Antibody Fv variants against a Bacillaceae sporulation protein

The binder covered a mostly helical surface of a sporulation protein from Bacillaceae, running out to the C-terminal tail of the sequence used, which may be a single domain. Aliphatic and aromatic side chains lay there among charged and polar ones. All structures and changes in binding described here were computed, not measured.

The target sequence: MDQSLTYLQEVLSNYTEEIDAIRDIDEKISTNQYPSENLFSRDLDEEESRILREIILKEIHHANESGDHERGYQLHEVYELLY

The starting Fv: VH: EVQLVESGGGLVQPGGSLRLSCAASGFTFSDYFMNWVRQAPGKGLEWVGEIKKKAAGSTTHYAESVKGRFTISRDDSKNSLYLQMNSLKTEDTAVYYCARFKIEYLPDGGVDDALDPWGQGTTVTVSS VL: DIVMTQTPLSLSVTPGQPASISCKSSQSRLFDVSSGALNWVLQKPGQSPQRLIYEASNRDSGVPDRFSGSGSGTDFTLKISRVEAEDVGVYYCMQLLYRPTFGQGTKLEIK

Binder residues carry H: for the heavy chain or L: for the light, and target residues have no prefix. Numbering is sequential along each chain. Each candidate was made from, and compared with, the best design so far, called the template.

Once H:p.Tyr105Val was introduced, the predicted interaction with the target weakened greatly. In CDR-H3, the tyrosine had lain against Ile60, Gly72, Tyr73 and His76 and hydrogen-bonded to Asn64. The candidate could not be placed with confidence, but a short, branched valine probably could not span that patch.

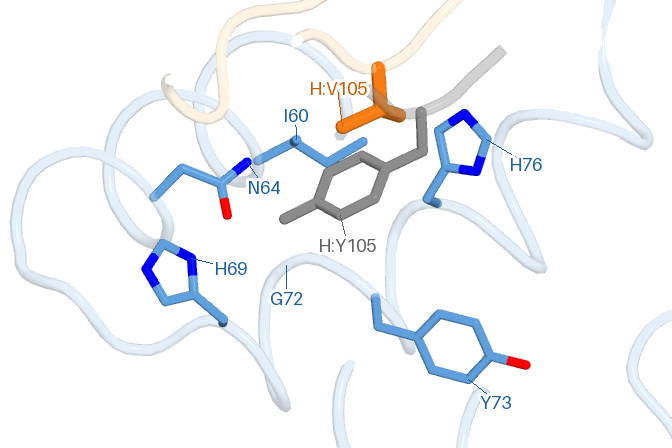
H:p.Tyr105Val, with the old side chain gray, the new one orange, and target residues including Ile60, Tyr73 and His76 blue. Here and below, any dashes link polar atoms that lie close in one sampled model; only those that persist from model to model count as bonds in the text.

Checked in silico, H:p.Gly109Glu looked like a major downgrade. This CDR-H3 glycine had hydrogen-bonded to Asn64 through its backbone, and no reliable pose emerged with glutamate. The loop may have lacked room for a side chain, or needed a conformation that glycine adopts more easily.

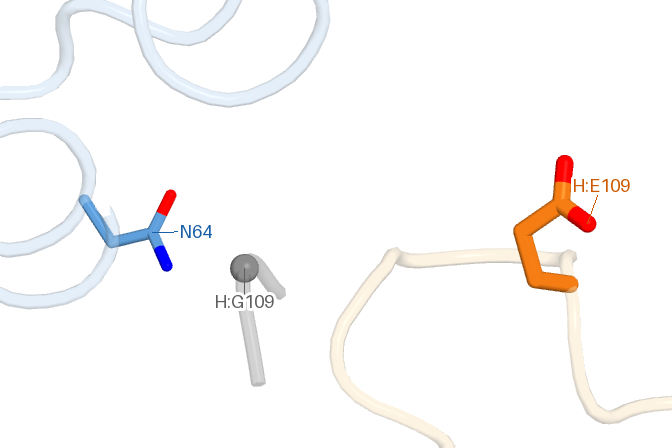
H:p.Gly109Glu beside Asn64, with the candidate laid onto the template's pose.

When H:p.Ala56Val and L:p.Val33Leu went into the binder, predicted affinity fell. H:Ala56 in CDR-H2 had only grazed Arg42 and Leu81, while L:Val33 in CDR-L1 had rested on Leu57. Both mutations added bulk, so crowding was plausible, but the new pose was uncertain and neither could be blamed alone. The starting design remained the template.

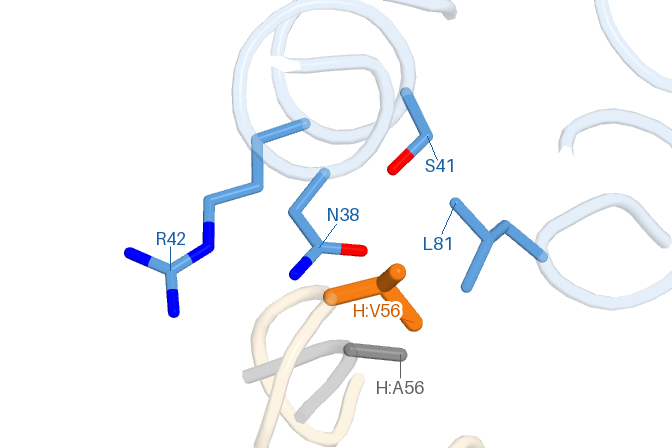
H:p.Ala56Val with Asn38, Ser41, Arg42 and Leu81.

Once H:p.Phe101Val and L:p.Gly36Leu were introduced, the modelled interaction strengthened greatly. In CDR-H3, valine packed against Tyr83 as phenylalanine had. In CDR-L1, leucine reached Leu57 and His61, where glycine had made no lasting contact. Elsewhere, H:Tyr105 gained a hydrogen bond to the His69 backbone, and L:Arg29 gained a salt bridge to Glu47 and a backbone hydrogen bond to Glu54, while H:Glu50 left Tyr83. Covering more nonpolar helix surface was a likely benefit, although the mutations were not tested separately. Both were carried forward in the new template.

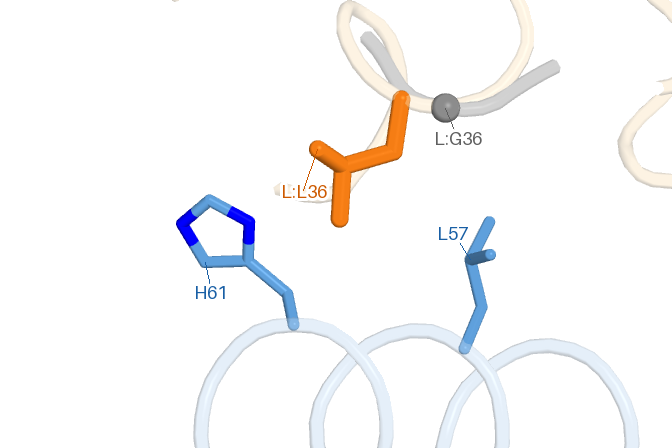
L:p.Gly36Leu with Leu57 and His61.

In silico, H:p.Tyr105Leu with L:p.Arg99Lys looked like a downgrade. Leucine still met Tyr73 and His76, but lost Ile60, Gly72 and the hydrogen bonds to Asn64 and His69. Lysine in CDR-L3 preserved the salt bridge to Glu46, without arginine's close approach to the like-charged Arg50. H:Val111 also lost His76, and L:Arg29 its backbone bond to Glu54. The missing ring seemed the likelier cause, though the pairing left that open.

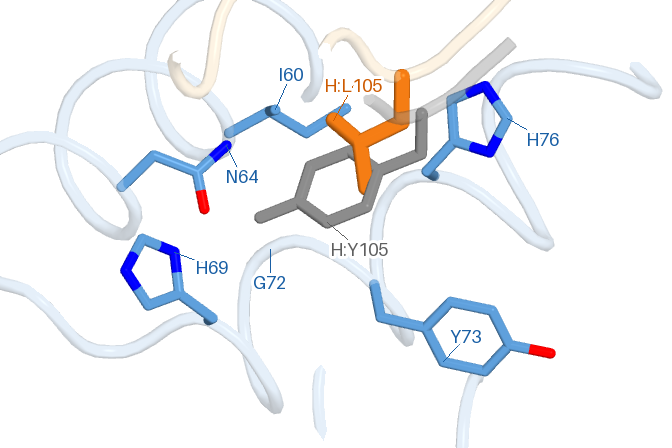
H:p.Tyr105Leu with Ile60, Asn64, His69, Gly72, Tyr73 and His76.

When H:p.Asp108Leu was put into the binder, predicted affinity rose. The aspartate had merely brushed His69, and leucine made no consistent contact of its own. The gains came from its CDR-H3 neighbours: H:Pro107 settled against His69, and the backbones of H:Leu106 and H:Gly109 hydrogen-bonded to Asn64 and His61, respectively. Replacing the charged side chain perhaps let the loop sit closer to the target. This candidate became the template.

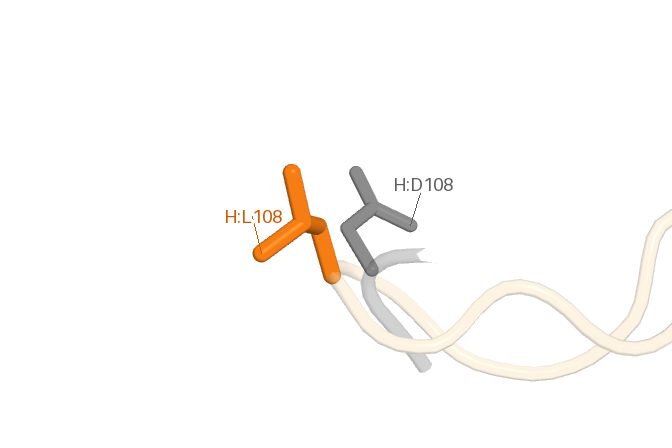
H:p.Asp108Leu, with no target residue near enough to be drawn.

Once H:p.Phe33Met was introduced, the computed interaction weakened sharply. The CDR-H1 phenylalanine had touched both Leu81 and Tyr83, whereas methionine kept only Tyr83. Across the interface, L:Arg29 lost its packing against Glu47 and came near the like-charged Arg50, and L:Leu30 lost Ile55. A flexible chain was apparently a poor substitute for a rigid ring against Leu81.

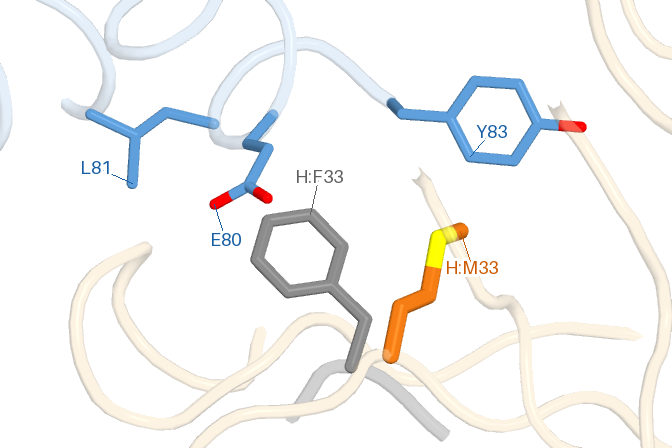
H:p.Phe33Met with Glu80, Leu81 and Tyr83.

Checked computationally, H:p.Asp113Gln looked like an upgrade. This CDR-H3 aspartate had formed a salt bridge with Arg53, hydrogen-bonded to Tyr79 and touched Tyr83. Glutamine hydrogen-bonded to both Arg53 and Tyr79 and lay against the Tyr79 side chain, while L:Arg99 picked up contact with Tyr83. A longer, neutral amide may have fitted better and cost less to remove from water, outweighing the lost salt bridge. The mutation joined the template.

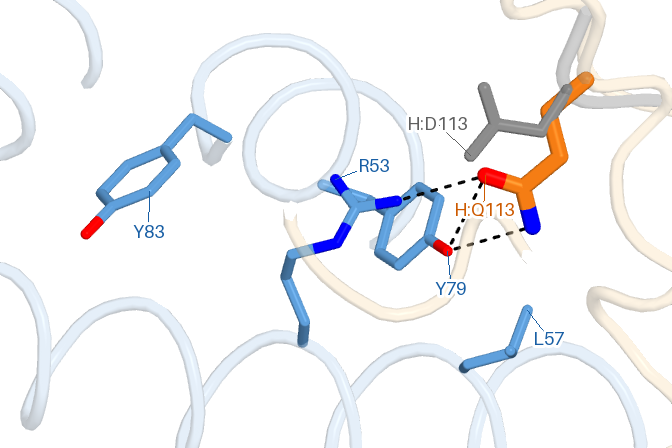
H:p.Asp113Gln with Arg53, Leu57, Tyr79 and Tyr83.

When H:p.Phe33Tyr went in, predicted affinity fell steeply. The template's phenylalanine rested on Leu81, and the tyrosine candidate gave no trustworthy pose to compare. Together with the methionine result, this suggested a snug nonpolar site that suited a ring but could not accommodate an added hydroxyl.

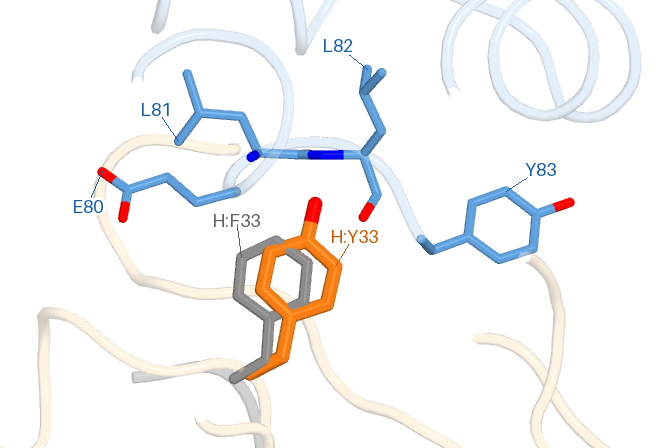
H:p.Phe33Tyr laid onto the template's pose, with Glu80, Leu81, Leu82 and Tyr83.

Once L:p.Leu36Arg and L:p.Tyr98Leu were introduced, the modelled interaction weakened. Arginine retained the packing against Leu57 and His61. In CDR-L3, leucine kept Arg50 but lost the tyrosine's packing and hydrogen bond with Glu54. L:Arg29 moved its salt bridge from Glu47 to Glu54 and gave up its backbone bond there, while L:Val33 gained Leu57. The cost could have come from losing the tyrosine, from placing a charge beside Leu57, or from both.

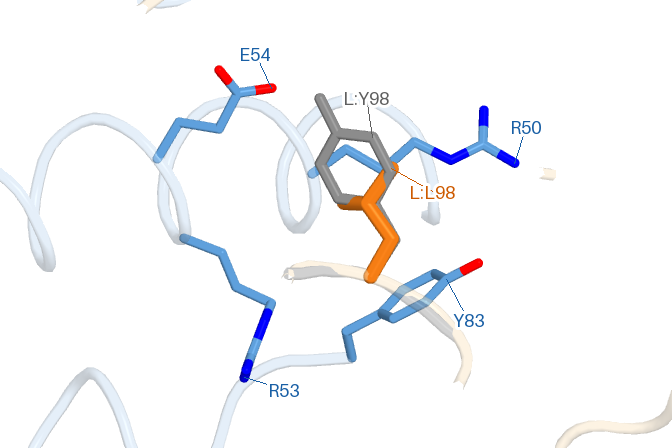
L:p.Tyr98Leu with Arg50, Arg53, Glu54 and Tyr83.

In silico, H:p.Val111Ala with L:p.Tyr98Lys looked like a severe downgrade, and the binder adopted a different pose. H:Val111 in CDR-H3 had nestled against Leu57, Ile60 and Tyr79, whereas alanine only skimmed Pro35 and Leu39. The lysine lay against Leu81 instead of Arg50 and Glu54, hydrogen-bonding to the Glu80 and Leu82 backbones and, through its own backbone, to Arg42. Those contacts belonged to the displaced pose, and either mutation could have undermined the original one.

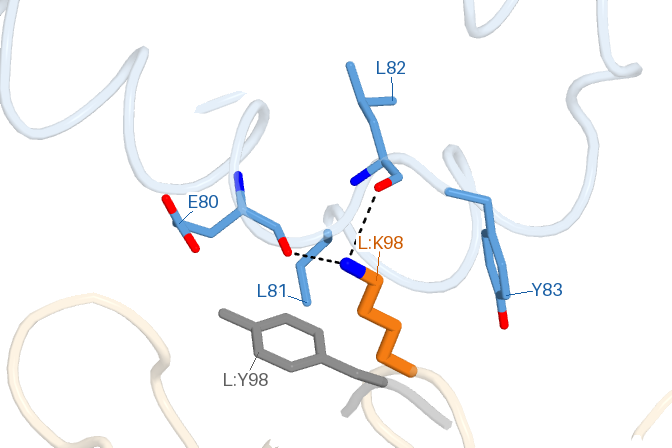
L:p.Tyr98Lys with Glu80, Leu81, Leu82 and Tyr83, the template laid onto the candidate's pose.

When L:p.Leu30Ile was put into CDR-L1, predicted affinity held. Isoleucine kept the packing against Ile19 and Ile51 and the backbone hydrogen bond to Glu54, so either aliphatic shape seemed acceptable. Around Tyr83, contacts from H:Val101, H:Ile103 and L:Leu96 replaced that from L:Arg99, with no evident net benefit. The template kept its leucine.

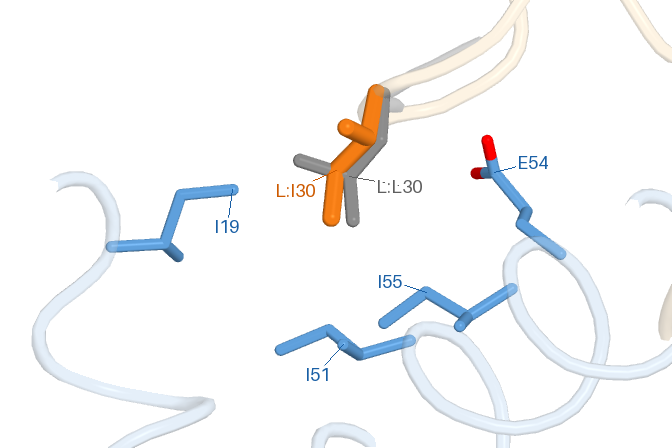
L:p.Leu30Ile with Ile19, Ile51, Glu54 and Ile55.

Once H:p.Ala55Gln was introduced, the computed interaction persisted essentially unaltered. Both residues hydrogen-bonded to Arg42 through the CDR-H2 backbone, which probably explained why the side chain mattered little. The mutation was not carried forward.

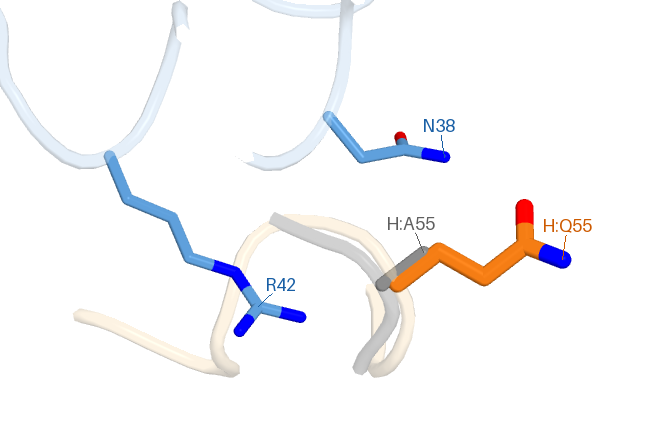
H:p.Ala55Gln with Asn38 and Arg42.

Checked in silico, L:p.Arg29Trp looked like a downgrade. The CDR-L1 arginine had packed and formed a salt bridge with Glu47, and its backbone had bonded to Glu54. Tryptophan made only glancing contact with Glu54, and L:Tyr98 lost its packing there too. A bulky neutral ring seemed unable to replace a positive charge along this acidic stretch.

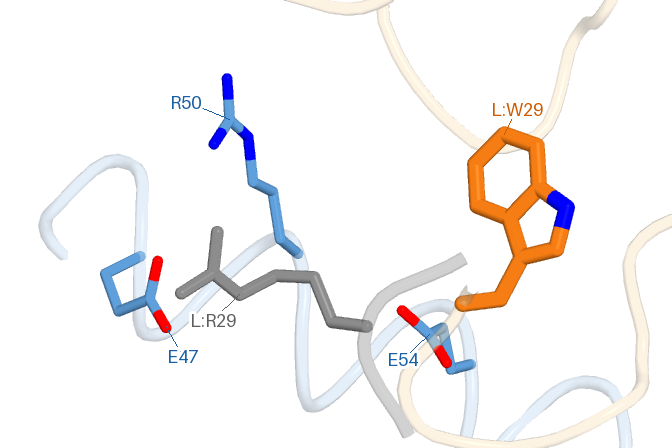
L:p.Arg29Trp with Glu47, Arg50 and Glu54.

When H:p.Tyr105Phe went into the binder, predicted affinity stayed about level. Phenylalanine preserved the packing against Ile60, Asn64, Gly72, Tyr73 and His76, and the backbone bond to His76, losing only the hydroxyl's bonds to Asn64 and His69. Set beside valine and leucine, this pointed to the ring as the important feature. Tyrosine stayed in the template.

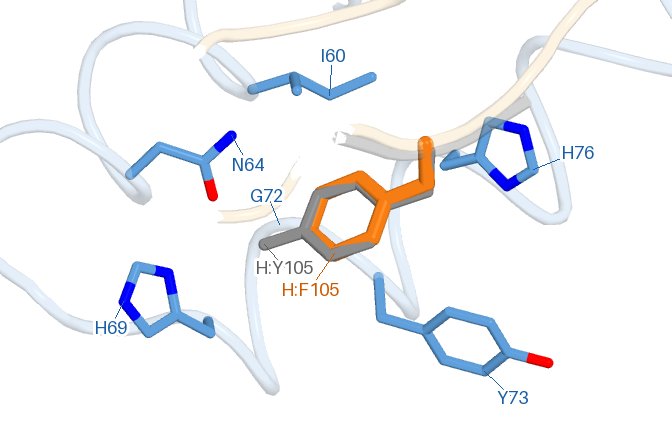
H:p.Tyr105Phe with Ile60, Asn64, His69, Gly72, Tyr73 and His76.

Once L:p.Leu30Arg was introduced, the predicted interaction weakened greatly. Leucine had sat against Ile19 and Ile51, and the arginine candidate had no dependable pose. Since isoleucine had been tolerated, the likely trouble was a long, charged side chain on a hydrophobic patch.

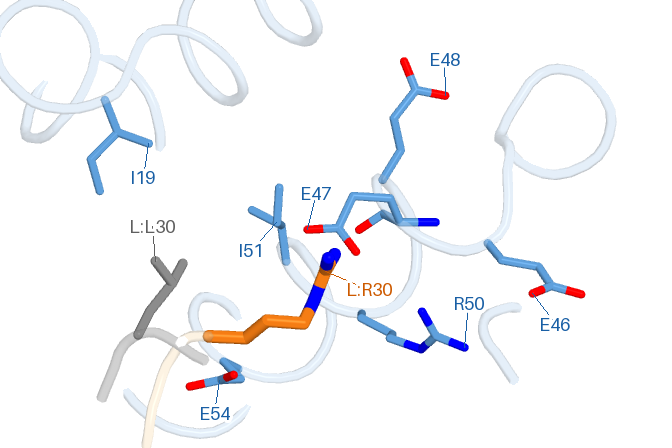
L:p.Leu30Arg laid onto the template's pose, with target residues including Ile19, Arg50, Ile51 and Glu54.

The best design overall carried H:p.Phe101Val, H:p.Asp108Leu, H:p.Asp113Gln and L:p.Gly36Leu. It was predicted to bind far better than the start, with a confidently modelled interface.

Its sequence: VH: EVQLVESGGGLVQPGGSLRLSCAASGFTFSDYFMNWVRQAPGKGLEWVGEIKKKAAGSTTHYAESVKGRFTISRDDSKNSLYLQMNSLKTEDTAVYYCARVKIEYLPLGGVDQALDPWGQGTTVTVSS VL: DIVMTQTPLSLSVTPGQPASISCKSSQSRLFDVSSLALNWVLQKPGQSPQRLIYEASNRDSGVPDRFSGSGSGTDFTLKISRVEAEDVGVYYCMQLLYRPTFGQGTKLEIK

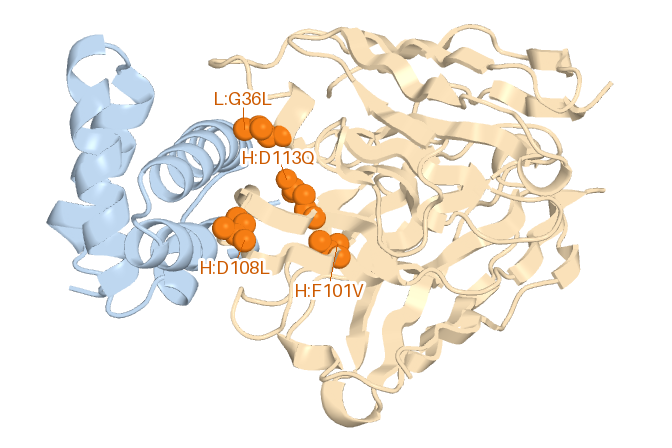
The whole final complex, with the target pale blue, the binder pale orange, and side chains that differ from the start as orange spheres.

Against this target, the predictions favored an aromatic ring at H:105, either tyrosine or phenylalanine, across the patch from Ile60 to His76. They also favored phenylalanine at H:33 against Leu81, and leucine or isoleucine at L:30 against Ile19 and Ile51. In CDR-H3 they preferred glycine at H:109, leucine over aspartate at H:108, and glutamine over aspartate at H:113, facing Arg53 and Tyr79. Arginine suited L:29 near Glu47, while H:55 accepted either alanine or glutamine. Support for leucine at L:36, valine at H:101 and H:111, and tyrosine at L:98 came only from paired mutations and was less certain. The changes to avoid, by these predictions, were removing the ring at H:105 or H:33, adding a hydroxyl at H:33, trading the L:29 charge for a bulky ring, and putting a charged side chain at L:30 or H:109.